Client: The target is a bacterial ASCH domain-containing protein, possibly just one domain of it, and the binder is a nanobody.

Target sequence: MRDVYPKRKGDGSLFIPLRTEFFDQFRAGTKREEFRPYGPRWNERTCKPGRKVTLSRGYSRDRLKGKVAGFRVDENPIALPGWLECYGEGGKAACIEIEL

Starting nanobody: QVQLVESGGGLAKPGGSLRLSCVATGTIFNIVAKGWYRQAPGKDRELVAEITSDGMTNYADSVKGRFTISRDDAKNAVYLQMSDLKSEDTAVYYCNIKEALDEDDYDYWEDYWGQGTRVTVSS

Where is the site?

Consultant: It spans the target's K7–G10 loop, a strand bearing F15, helix residues T20 and E21, and loops carrying R41, W42 and Y59. Numbering is sequential along each chain, without an antibody scheme. All structures and outcomes here are computed predictions, not measurements. Each step makes substitutions in the reference, the best binder so far.

Client: Evaluate the effect of Y106D and D107Q, both in CDR3, on affinity.

Consultant: There is no discernible predicted effect, so neither is kept. D106 retains the tyrosine's contact with target F15, forms a salt bridge with R41 and hydrogen-bonds to Y59. Q107 trades a salt bridge with target R63 for hydrogen bonds to D11, S13 and R63. Binder D105 and Y108 lose contacts, perhaps offsetting the gains.

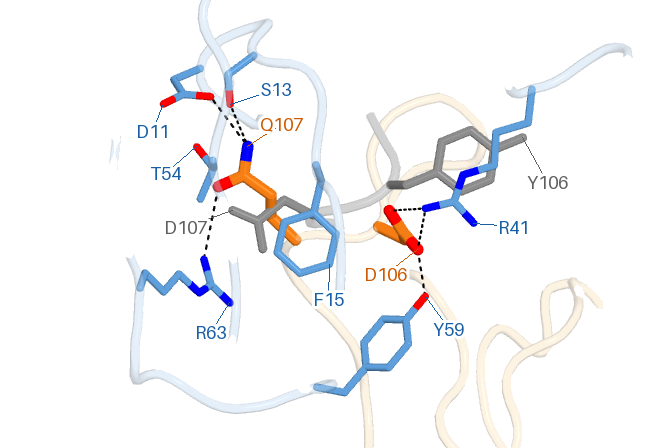
Y106D and D107Q near target F15, R41 and R63, with old side chains gray, new ones orange and target residues blue. Here and below, any dashes link polar atoms that lie close in one sampled model; only those that persist from model to model count as bonds in the text.

Client: What do F29S in CDR1 and D107E do to binding?

Consultant: Nothing notable is predicted, and the reference stays. Binder position 29 has no steady contact either way. E107 preserves the aspartate's contacts with target F15 and R63, though its charge lies near the similarly negative D11.

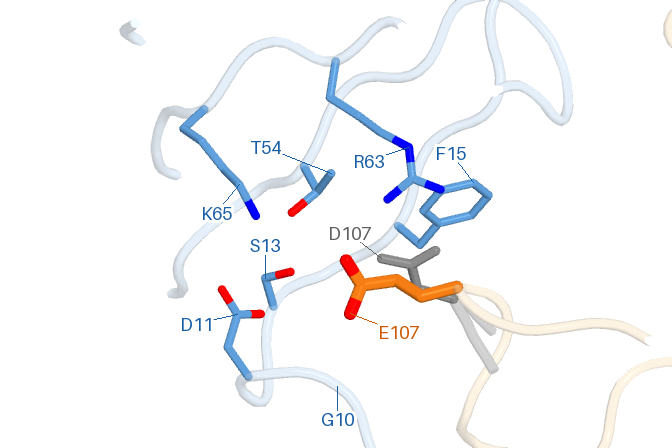
D107E with target D11, F15 and R63.

Client: How does N58Q in CDR2 compare with the reference?

Consultant: It falls short in the predictions and is dropped. Binder N58 rests against target R19 and hydrogen-bonds to T20's backbone and side chain. The glutamine variant cannot be placed reliably; its extra methylene may spoil that fit.

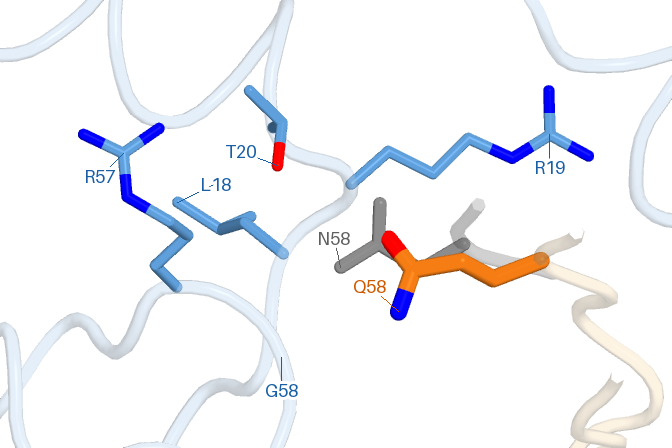
N58Q with target L18, R19 and T20.

Client: Evaluate V32W in CDR1 with D54V in CDR2.

Consultant: Predicted affinity falls sharply, so both are discarded. Binder V32 lies against target Y59, and D54 hydrogen-bonds to target W42. The variant's placement is uncertain. Tryptophan may crowd Y59, and valine's side chain cannot hydrogen-bond, but either could be responsible.

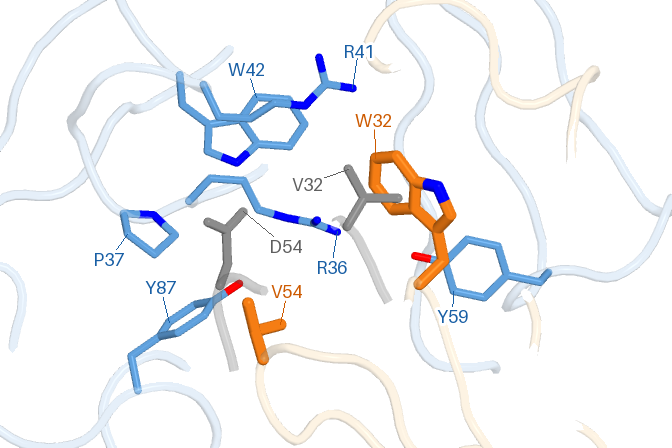
V32W and D54V with target R41, W42 and Y59.

Client: What do D54E and D107Q do to binding?

Consultant: They strengthen predicted binding, giving a new reference. The longer E54 keeps the hydrogen bond to target W42 and now nestles against W42 and P37. Q107 again replaces its salt bridge with hydrogen bonds to target D11, S13 and R63; a neutral amide plausibly suits such mixed charges. Neither substitution is isolated, so the credit stays with the pair.

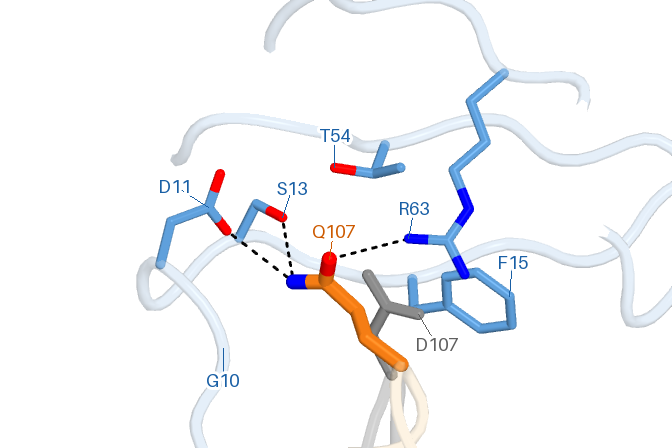
D107Q with target D11, S13, F15 and R63.

Client: How does E110Y in CDR3 compare?

Consultant: It closely matches the reference in predicted affinity and is not kept. Binder E110, paired with target K7 at the start, has no steady contact in this reference. Tyrosine reaches target V4 and Y5, apparently to little benefit.

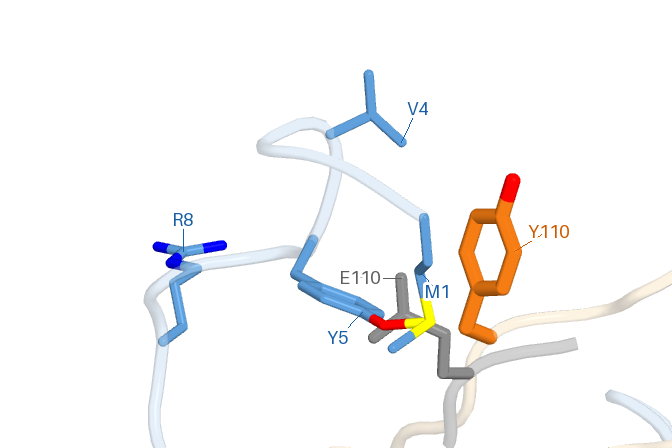
E110Y with target V4 and Y5.

Client: Evaluate L101D in CDR3.

Consultant: Predicted affinity increases, and this becomes the reference. The leucine has no steady contact by now, whereas aspartate touches target K7, forms a salt bridge with R8 and hydrogen-bonds to R8's backbone. Binder D102 also regains a salt bridge with target K9. Negative charge probably suits this run of basic residues.

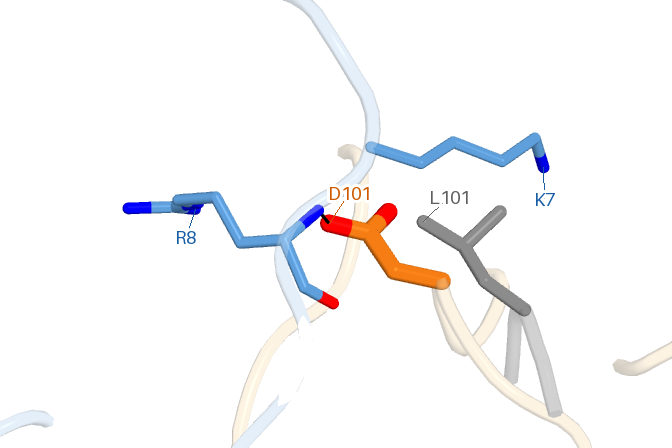
L101D with target K7 and R8.

Client: What do A33G in CDR1 and D101T do to binding?

Consultant: They greatly weaken predicted binding, so the reference stands. Without alanine's methyl group, binder G33 only grazes target Y59. The uncharged T101 loses the contacts with target K7 and R8. Binder N58 also gives up a hydrogen bond to target T20. The damage cannot be divided between the substitutions.

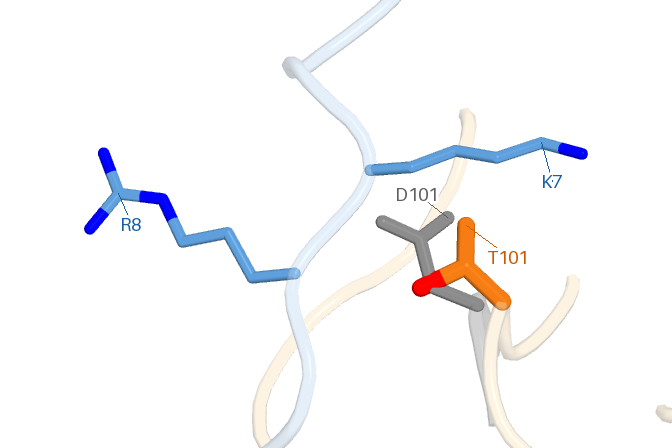
D101T with target K7 and R8.

Client: How does Y108T in CDR3 compare?

Consultant: It is predicted to match the reference and is set aside. The tyrosine touches target R8, K9, G10 and R61. Threonine keeps R8 and K9 and hydrogen-bonds to R8's backbone, while binder D101 loses its own bond to that backbone. The ring seems dispensable.

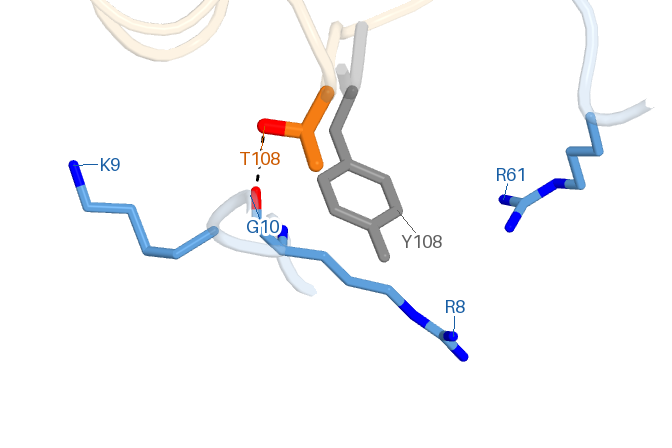
Y108T with target R8, K9, G10 and R61.

Client: Evaluate D105R with Y108H, both in CDR3.

Consultant: Predicted affinity decreases, and neither is kept. Arginine loses the aspartate's hydrogen bond to the backbone of target G10, and histidine touches only R8. The salt bridge from binder D102 to target K9 disappears too. Positive charge beside a basic loop is a plausible cause, though it is not isolated.

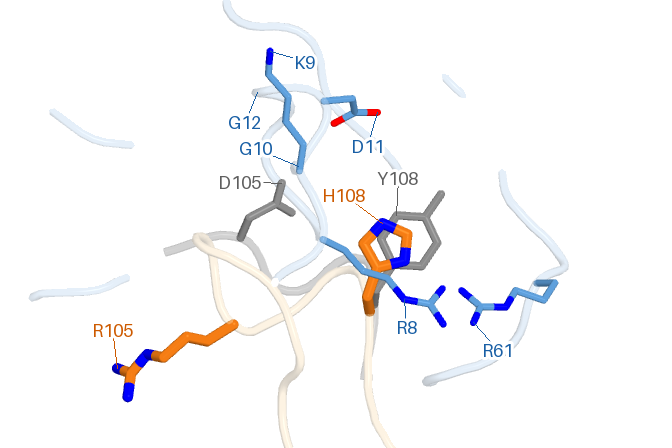
D105R and Y108H with target R8, K9 and G10.

Client: What does Y106D alone do to binding?

Consultant: Predicted binding holds steady, leaving the reference unchanged. Tyrosine lies against target F15 and R41; aspartate keeps F15, forms a salt bridge with R41 and hydrogen-bonds to Y59. These polar contacts seem to compensate for the lost ring.

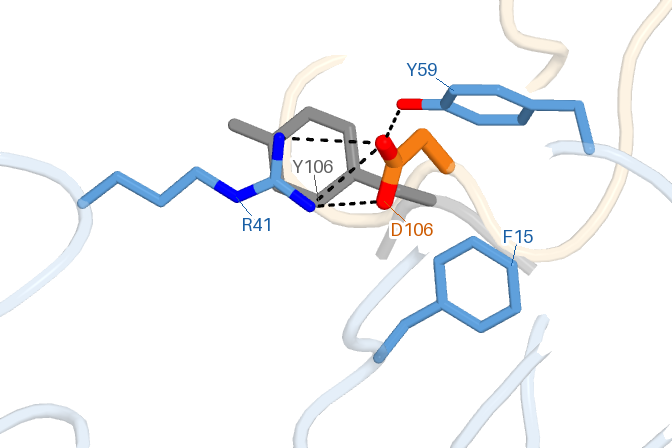
Y106D with target F15, R41 and Y59.

Client: How does V32A with W109H in CDR3 compare?

Consultant: It falls far short in the predictions and is dropped. Both smaller side chains still touch target Y59, but H109 loses tryptophan's contacts with S60 and R61. Binder E50 and T52 also let go of Y59, and binder M56 of target P17. Shrinking both residues may loosen the whole patch.

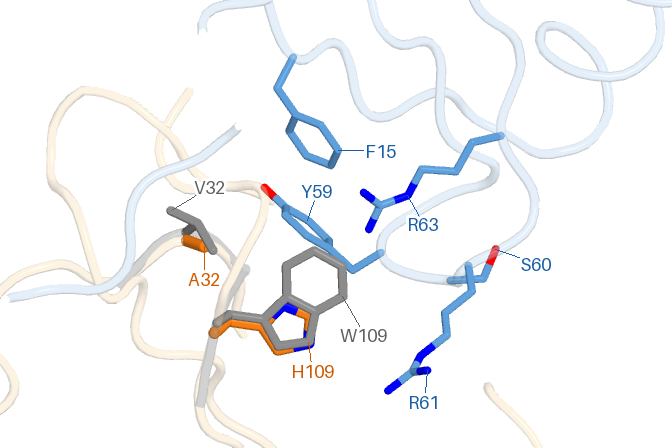
V32A and W109H with target Y59, S60 and R61.

Client: Evaluate T52D in CDR2 with Y106D.

Consultant: Predicted affinity increases, and both enter the reference. Threonine only leans on target Y59, while D52 also hydrogen-bonds to it. D106 again touches target F15 and forms a salt bridge with R41. Since Y106D alone makes no clear difference to the same reference, T52D probably drives the gain, although the two may cooperate.

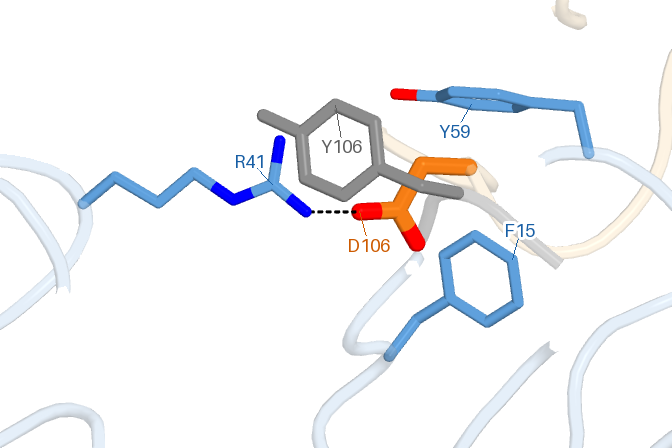
Y106D with target F15, R41 and Y59.

Client: What do N58G and D111N in CDR3 do to binding?

Consultant: They weaken predicted binding and are discarded. Glycine loses the asparagine's contacts with target R19 and T20. N111 keeps a backbone hydrogen bond to target D3 and replaces a like-charge encounter with another hydrogen bond. That looks helpful, so suspicion falls on N58G, consistent with N58Q.

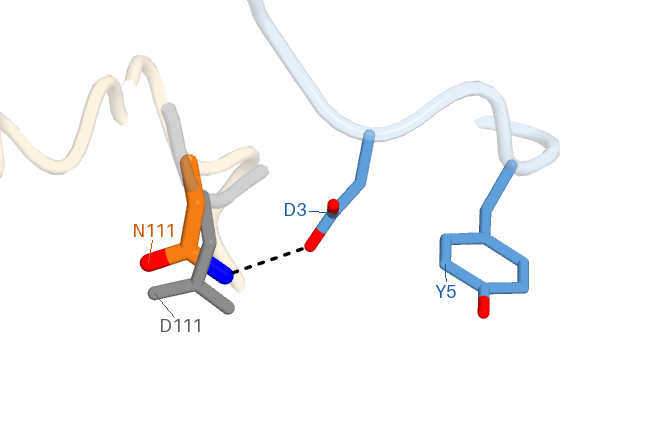
D111N with target D3 and Y5.

Client: How does D105L with W109H compare?

Consultant: It falls short of the reference in predicted affinity, so neither stays. Leucine loses the hydrogen bond to the backbone of target G10. Histidine hydrogen-bonds to the backbone of target Y59 but gives up tryptophan's packing against Y59 and S60. Binder Q107 loses contacts too. Either substitution could account for the decline.

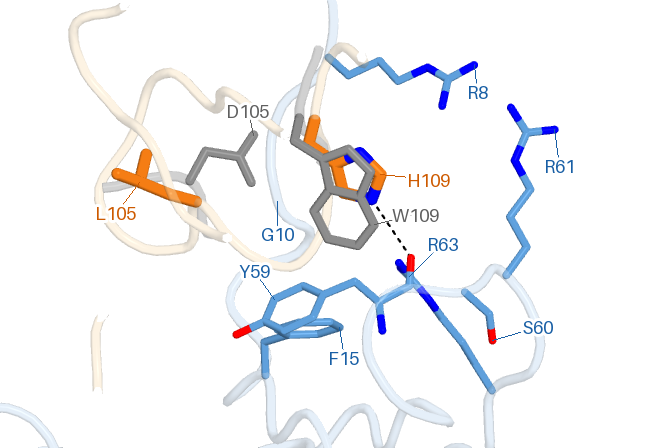
D105L and W109H with target G10, Y59 and S60.

Client: Evaluate E110I.

Consultant: No discernible effect is predicted, and it is not adopted. Glutamate only brushes target R2 and K7, and isoleucine has no steady contact. As with E110Y, this position seems to contribute little.

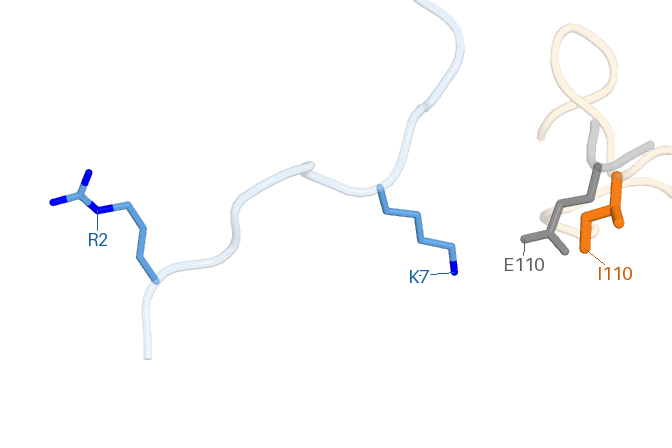
E110I with target R2 and K7.

Client: What do V32I and Y108S do to binding?

Consultant: Predicted binding holds steady, and the reference stays. Isoleucine, like valine, sits against target Y59. Serine gives up the tyrosine's contacts with target R8, K9 and G10 and scarcely reaches K7. The contacts do not explain why that costs so little, but it agrees with Y108T.

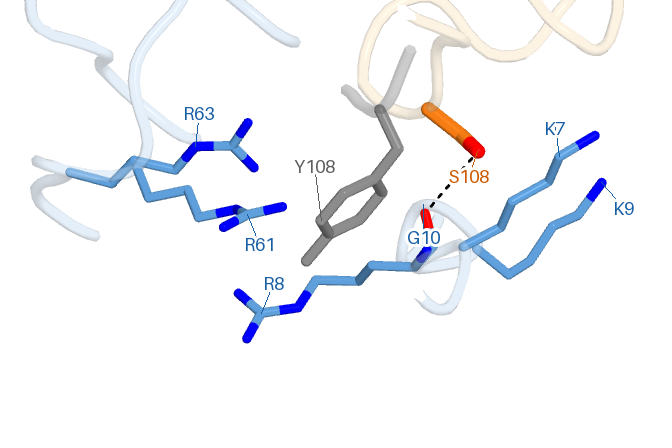
Y108S with the target's K7–G10 loop and R61.

Client: Which design is best overall?

Consultant: The one carrying T52D, D54E, L101D, Y106D and D107Q. Its predicted binding is far better than the start's, with moderate confidence in the interface.

Final sequence: QVQLVESGGGLAKPGGSLRLSCVATGTIFNIVAKGWYRQAPGKDRELVAEIDSEGMTNYADSVKGRFTISRDDAKNAVYLQMSDLKSEDTAVYYCNIKEADDEDDDQYWEDYWGQGTRVTVSS

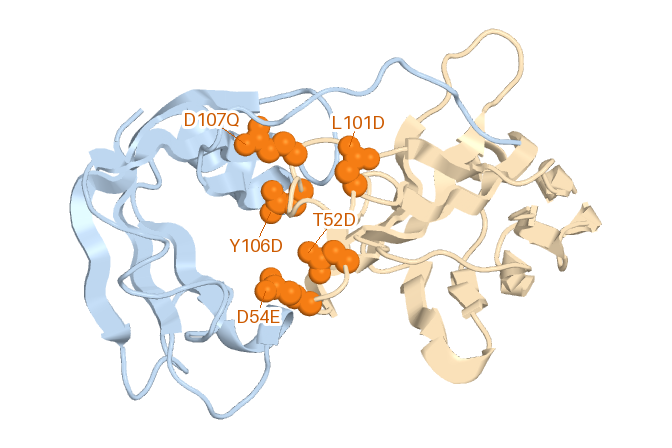
The final complex, with the target pale blue, the binder pale orange and side chains differing from the start as orange spheres.

Client: What does this target want from a binder?

Consultant: The predictions favor enclosing target Y59 with both nonpolar and polar groups: valine or isoleucine at binder position 32, A33, K98 and W109 for packing, and E50 and D52 for hydrogen bonds. In CDR2 they also favor E54 at target W42 and N58 at T20, with the unvaried M56 covering target P17–R19.

In CDR3 they favor aspartate at 101 beside the target's basic loop, although only its K7 contact persists in the final model. D105 bonds to target G10, and Q107 bridges D11, S13 and R63. Position 106 accepts tyrosine or aspartate, 108 tolerates small polar residues, and 110 is permissive.

The clearest thing to avoid is replacing N58. Predicted binding also suffers with tryptophan or alanine at 32, glycine at 33, valine at 54, threonine at 101, arginine or leucine at 105, and histidine at 108 or 109, but those all come in pairs, so their individual blame is uncertain.